The target is a four helix bundle protein from Bacteroidota.

Target sequence: MAYYDFTEMPVWQLGNEVVKEVYALTAKLPRTEDYALRGQTREAAVSITGNIAEGFGRAHQKDKINFYIYARGSSFEVRSHLLAGVTVAYYSEEEIASVNSKCLQVAEELNKIIKGLSQISKPKP

Starting binder sequence: SLSPEEQELVRALERRASARHRFLKRHAGELSEEEFDAINEDIGEALRLATRIMENPGSEEARAAARALLRRR

In silico complex, binder last:
């Protein structure tokens, strides 16, 4: 499917919902986490959408794949930070369930895009 | 809500996907197209199963599929 702008991509829109939920969830953290868990979780979330937008804008298929891989990595990083927050009792499992599920869905959609791009690359051995 | 076993299976699937993602990034320039595609497919399988478990609490079929994947090298 061809999109006019990255904001039309369902995976970008889903990543943007992750950003929204991460900011809401991390707003509760104490200020001692500004440059640790809060800051790092927010940075990882914003990197999801940033890397998707970068991949969209790249002309070369190999470059696109790399940025979509980076976006998938950022979704794993968000999940890691959320689980760390559960470990130290900032969140419950229930509190992170929605954003955790969306991160998995983002990664799954990116995987499909990467696979599709990989299939289009030169098929000759 | 997920049972303790289901929670552990989802975490194990996530660890598998993350580890293979890191391997793919580290060795991308050293992998054949076939190797890259196989690793990316394994990541996708793990992610799909994790989602399936989360969307179908109590499903024995989903748990069995997850265990089967996790036994695979």
């Amino acid at each position: 499917m061809a999109y006019y702008d990255f904001t039309e991509m369902p995976v970008w829109q889903l990543g943007n919902e992750v950003v929204k939920e991460v900011y809401a969830l991390t707003a509760k953290l104490p200020r001692t986490e500004d440059y640790a868990l809060r800051g790092q979780t927010r940075e990882a979330a914003v990197s999801i959408t940033g890397n998707i937008a970068e991949g969209f804008g790249r002309a070369h298929q190999k470059d696109k794949i790399n940025f979509y891989i980076y976006a998938r990595g950022s979704s794993f990083e968000v999940r890691s930070h959320l689980l760390a927050g559960v470990t130290v009792a900032y969140y419950s499992e229930e509190e992170i369930a929605s954003v955790n599920s969306k991160c998995l869905q983002v990664a799954e959609e990116l995987n499909k895009i990467i696979k599709g791009l990989s299939q289009i690359s030169k098929p000759k051995p | 809500s997920l049972s303790p076993e289901e929670q552990e299976l989802v975490r194990a699937l996530e660890r598998r996907a993350s580890a293979r993602h890191r391997f793919l990034k580290r060795h991308a320039g050293e992998l054949s197209e076939e190797e890259f595609d196989a690793i990316n497919e394994d990541i996708g399988e793990a992610l799909r199963l994790a989602t399936r478990i989360m969307e179908n609490p109590g499903s024995e079929e989903a748990r069995a599929a997850a265990r089967a994947l996790l036994r695979r090298r």

All structures and binding effects described here are computed predictions, not measurements.

## Variant 1: T51→R

T51, on the binder's second helix, only grazes target L104 and E108. Replacing it with arginine is predicted to strengthen binding, and this variant becomes the parent for the next edits. R51 forms a salt bridge with target E108, so the gain probably comes from a positive charge on a side chain long enough to reach the acid.

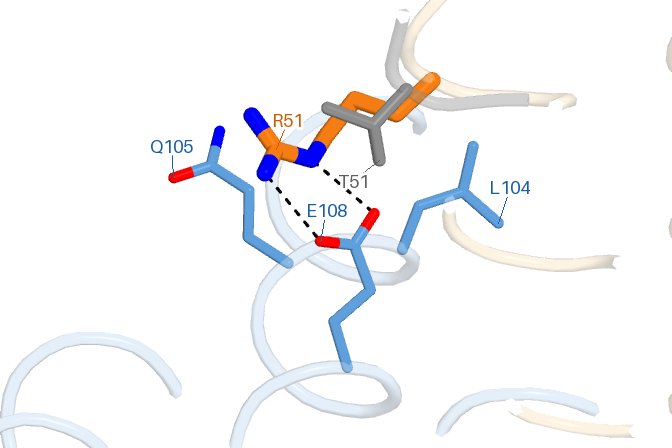
T51→R beside target L104, Q105 and E108, with the old side chain gray, the new one orange and target residues blue. Throughout, dashed lines are the polar contacts of just the one model drawn; the text goes by what most predictions agree on, which may be fewer bonds.

## Variant 2: E14→D/L47→F

In the binder's first helix, E14 pairs with target R79 and rests against L104; in the second, L47 contacts target F76 and A107. The variant comes out far behind in the prediction. D14 keeps the salt bridge but trades L104 for F76, F47 adds target R72, and binder R11 loses its bridge to target E93, though new contacts appear elsewhere. A shorter acid or a bulkier ring may shift the helices; their effects cannot be separated.

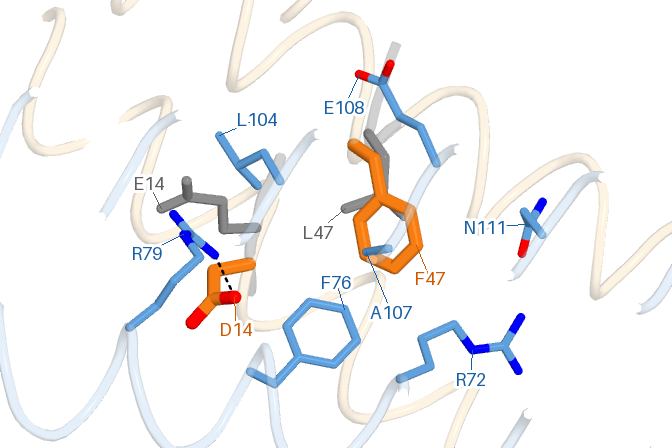
E14→D/L47→F among target R72, F76, R79, L104 and A107.

## Variant 3: R48→E/A50→K

Binder R48 lies against target E108, and A50, also in the second helix, brushes target L104. The pair of edits is predicted to weaken binding greatly, and no reliable complex emerges. An acid near target E108 and a lysine near target R79 could each meet a like charge.

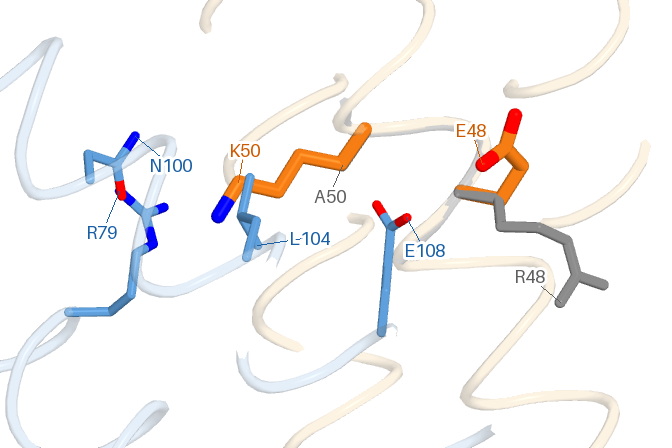
R48→E/A50→K laid onto the parent's pose, with target R79, L104 and E108.

## Variant 4: R51→Y

Tyrosine replaces the binder arginine that bridges to target E108. This variant falls far behind the parent in the prediction, and its placement on the target is uncertain. Tyrosine cannot form the salt bridge, but neither could the original threonine, so the rigid ring probably also fits poorly.

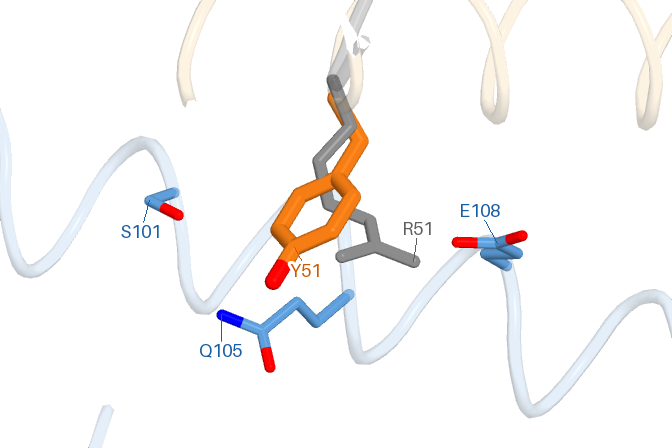
R51→Y near target S101, Q105 and E108.

## Variant 5: G44→L

G44, midway along the binder's second helix, makes only glancing contact with target N111. Leucine here is predicted to weaken binding sharply, leaving no dependable bound structure. The helix likely passes too close to the target to leave room for a large side chain.

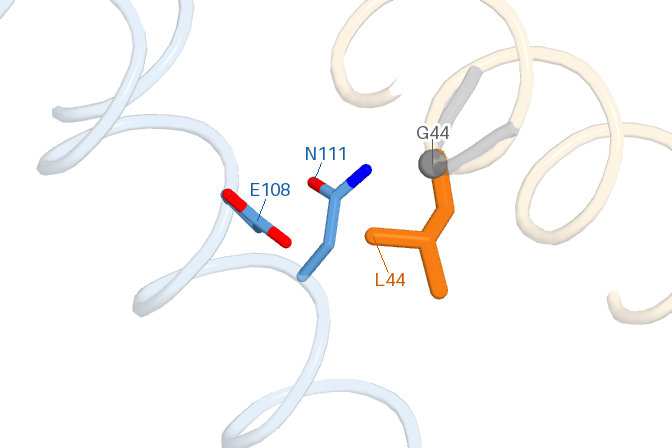
G44→L opposite target E108 and N111.

## Variant 6: H21→N

H21, in the binder's first helix, sits among target I69, R72, G73 and F76 and hydrogen-bonds to R72. Asparagine comes out far ahead in the prediction and is carried forward. N21 retains the R72 bond and F76 contact and adds a hydrogen bond to the I69 backbone. Binder S18 and F36 also gain contact with target F76 and I65, respectively. The compact amide seems to suit this backbone and let its neighbours settle closer.

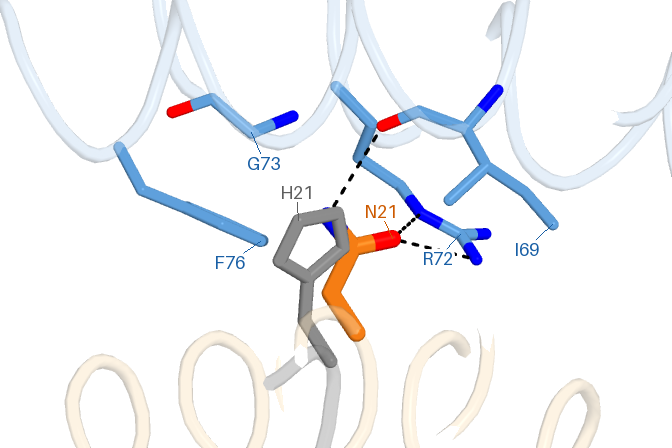
H21→N with target I69, R72, G73 and F76.

## Variant 7: G29→I

G29 ends the binder's first helix and has no lasting contact with the target. Isoleucine is predicted to weaken binding severely, and the complex cannot be modelled with confidence. Contacts do not explain this; the turn between helices may need a backbone shape that glycine adopts easily.

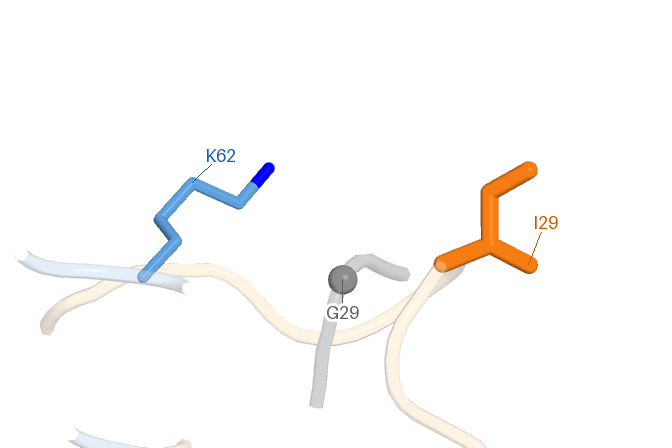
G29→I laid onto the parent's pose, with target K62.

## Variant 8: N21→F

Binder N21 hydrogen-bonds to target R72 and the I69 backbone, and touches F76. With phenylalanine, the design comes out far behind in the prediction and has no trustworthy docked position. The ring can make neither hydrogen bond and is probably too large for the site.

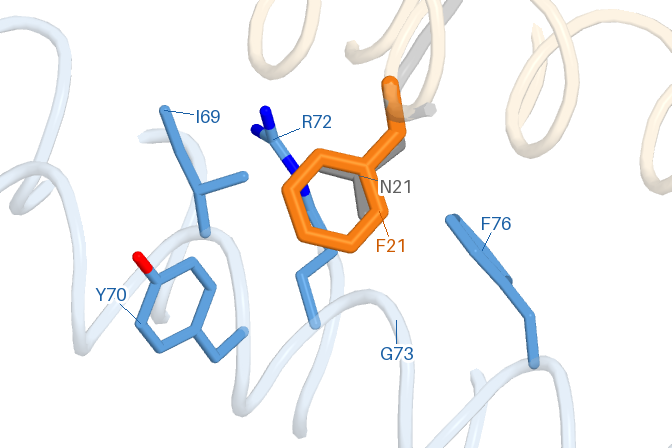
N21→F on the parent's pose, among target I69, R72, G73 and F76.

## Variant 9: M54→I

M54, late in the binder's second helix, leans on target L104. The change to isoleucine is predicted to weaken binding. I54 hardly reaches L104, which suggests that methionine's length and flexibility matter as well as its hydrophobicity.

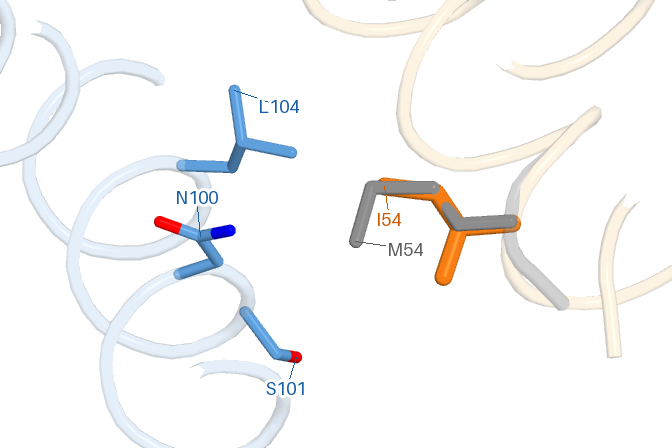
M54→I next to target N100, S101 and L104.

## Variant 10: Q7→V/N21→H

Q7, early in the binder's first helix, skims target E93, while N21 bonds to target R72 and the I69 backbone. The prediction puts this variant far behind. V7 stays as marginal as Q7, but H21 lacks the backbone bond, and binder F36 and L47 lose target I65 and E108, respectively. Given variant 6, histidine is the likely main cause.

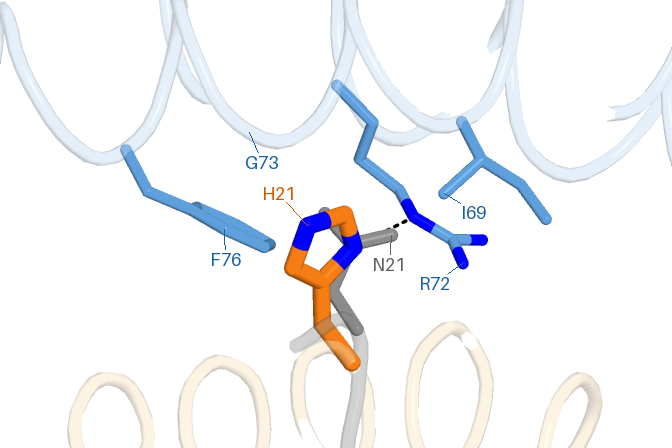
N21→H beside target I69, R72, G73 and F76.

## Variant 11: D37→E/N40→D

From the binder's second helix, D37 hydrogen-bonds to target S118 and N40 to target R72. Together the edits are predicted to weaken binding substantially. Salt bridges replace those bonds, E37 with target K122 and D40 with R72, and binder L47 loses target E108. The new charge pairs may not repay the lost hydrogen-bond geometry or the cost of shedding water, though neither edit is tested alone.

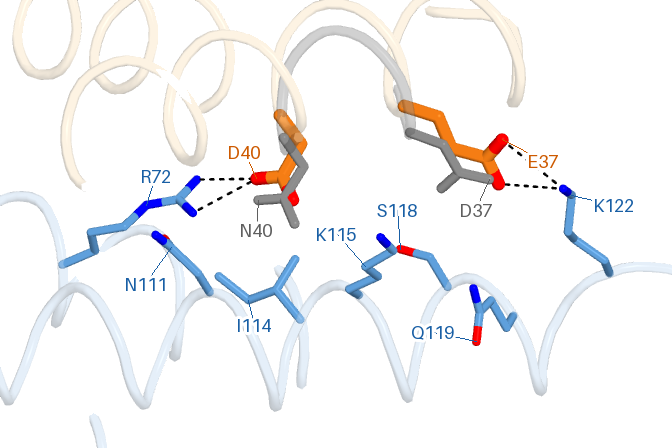
D37→E/N40→D facing target R72, N111, S118 and K122.

## Variant 12: E41→D/A50→Q

Along the binder's second helix, E41 forms a salt bridge with target K115, and A50 touches target L104. This variant comes out ahead in the prediction and becomes the parent. D41 keeps the bridge, while Q50 keeps L104 and adds a hydrogen bond to target R79. Binder R11, E14 and L47 gain contact with target L83, F76 and L104, respectively. Glutamine's added reach is a plausible reason, but D41 may contribute.

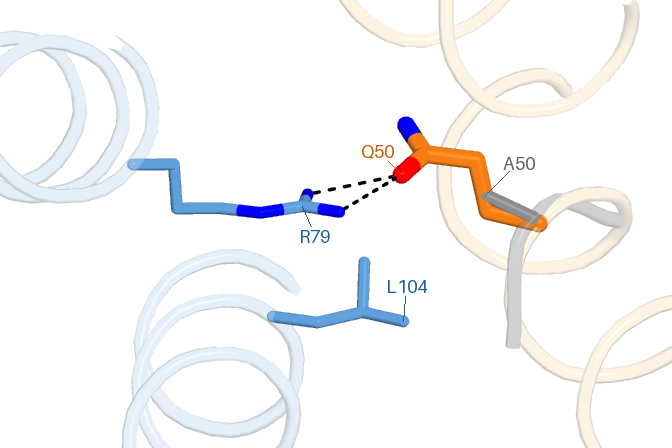
A50→Q with target R79 and L104.

## Variant 13: Q50→A/R51→T

Binder Q50 bonds to target R79. R51 now hydrogen-bonds to target S101, lies along L104 and bridges to E108. Restoring both starting residues is predicted to weaken binding. A50 retains only L104, T51 makes just a hydrogen bond to E108, and binder R11 and E14 lose their added packing. The shorter side chains apparently cannot span this patch.

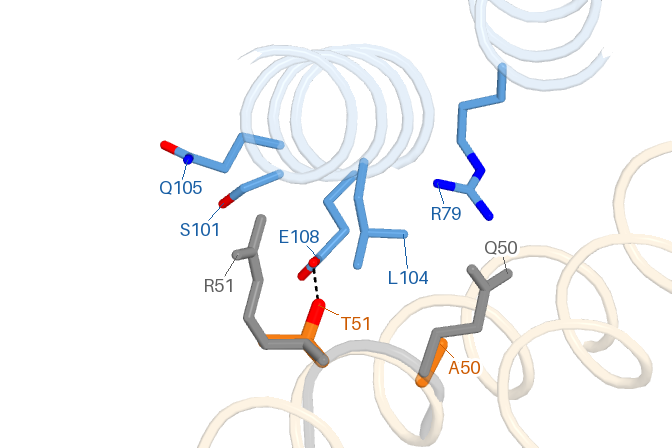
Q50→A/R51→T near target R79, S101, L104 and E108.

## Variant 14: N21→R

Arginine takes the place of the binder amide that bonds to target R72 and the I69 backbone. The design lands far behind in the prediction, without a credible binding mode. A long cation would probably crowd the site and be repelled by R72.

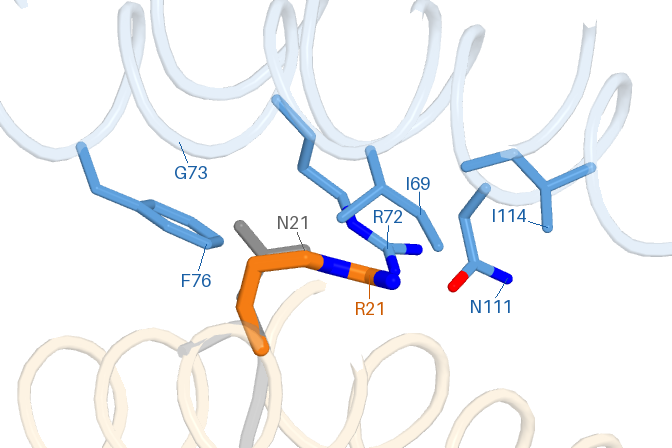
N21→R laid onto the parent's pose, with target I69, R72 and F76.

## Variant 15: E33→I/R51→M

E33, at the start of the binder's second helix, touches target K122, and R51 engages target S101, L104 and E108. These edits are predicted to weaken binding. I33 contacts target K122 and P123, while M51 still lies against L104 and E108 but makes no polar bonds. Binder R48 takes over the E108 salt bridge. Losing R51's bonds is a likely cost, although I33 could share the blame.

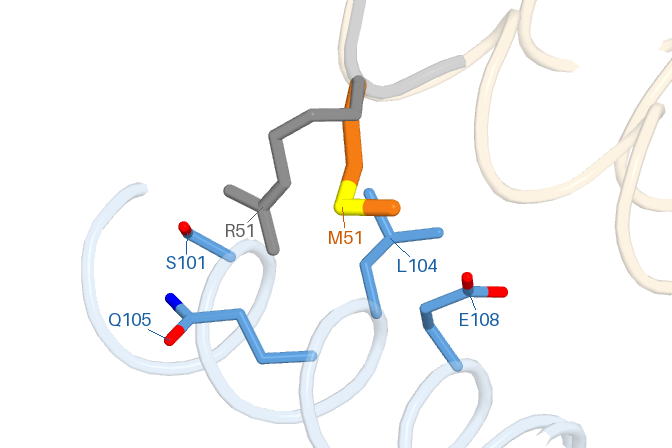
R51→M alongside target S101, L104, Q105 and E108.

## Variant 16: K25→R

K25, in the binder's first helix, rests on target Y70. Arginine comes out about level in the prediction, so the parent keeps lysine. R25 makes the same contact, suggesting that either long side chain can cover the ring.

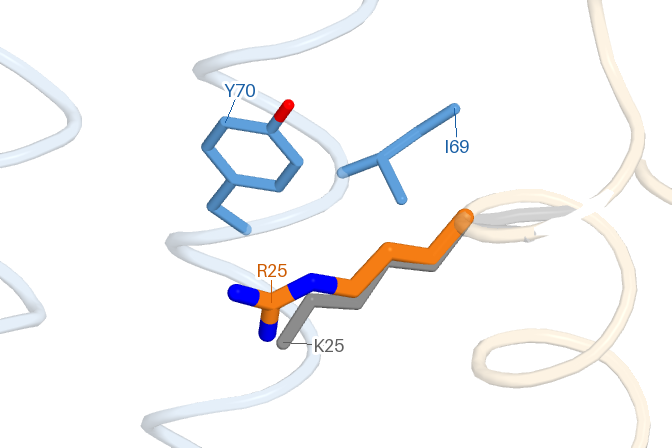
K25→R beside target I69 and Y70.

## The resulting design

The best design is variant 12, which carries H21→N/E41→D/A50→Q/T51→R. It comes out far ahead of the start in the prediction, with a confidently modelled interface.

Final binder sequence: SLSPEEQELVRALERRASARNRFLKRHAGELSEEEFDAINDDIGEALRLQRRIMENPGSEEARAAARALLRRR

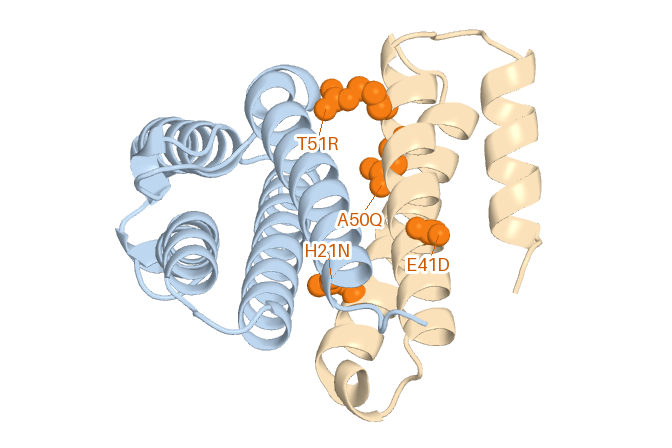
The final complex, with the target pale blue, the binder pale orange and side chains that differ from the start as orange spheres.

## What this target wants

The predictions most clearly favor a small amide at binder position 21, bonding to target R72 and the I69 backbone. They also favor long, flexible side chains around target L104: binder R51 to reach target E108 and S101, M54 for packing, and Q50, introduced together with D41, to reach target R79.

The rest of the modelled interface combines hydrophobic packing with matched charges. Binder F36 covers target I65, I69 and I114, and binder L47 covers target F76, L104 and A107. Binder R11, E14 and D41 pair with target E93, R79 and K115, respectively. Lysine and arginine serve about equally at binder position 25.

On the binder, the predictions argue against larger residues at 21, bulk in place of G29 or G44, tyrosine at 51 and isoleucine at 54. Paired edits also suggest keeping E14, D37, N40 and L47, and avoiding like charges near target E108 and R79. An added salt bridge alone does not guarantee stronger predicted binding.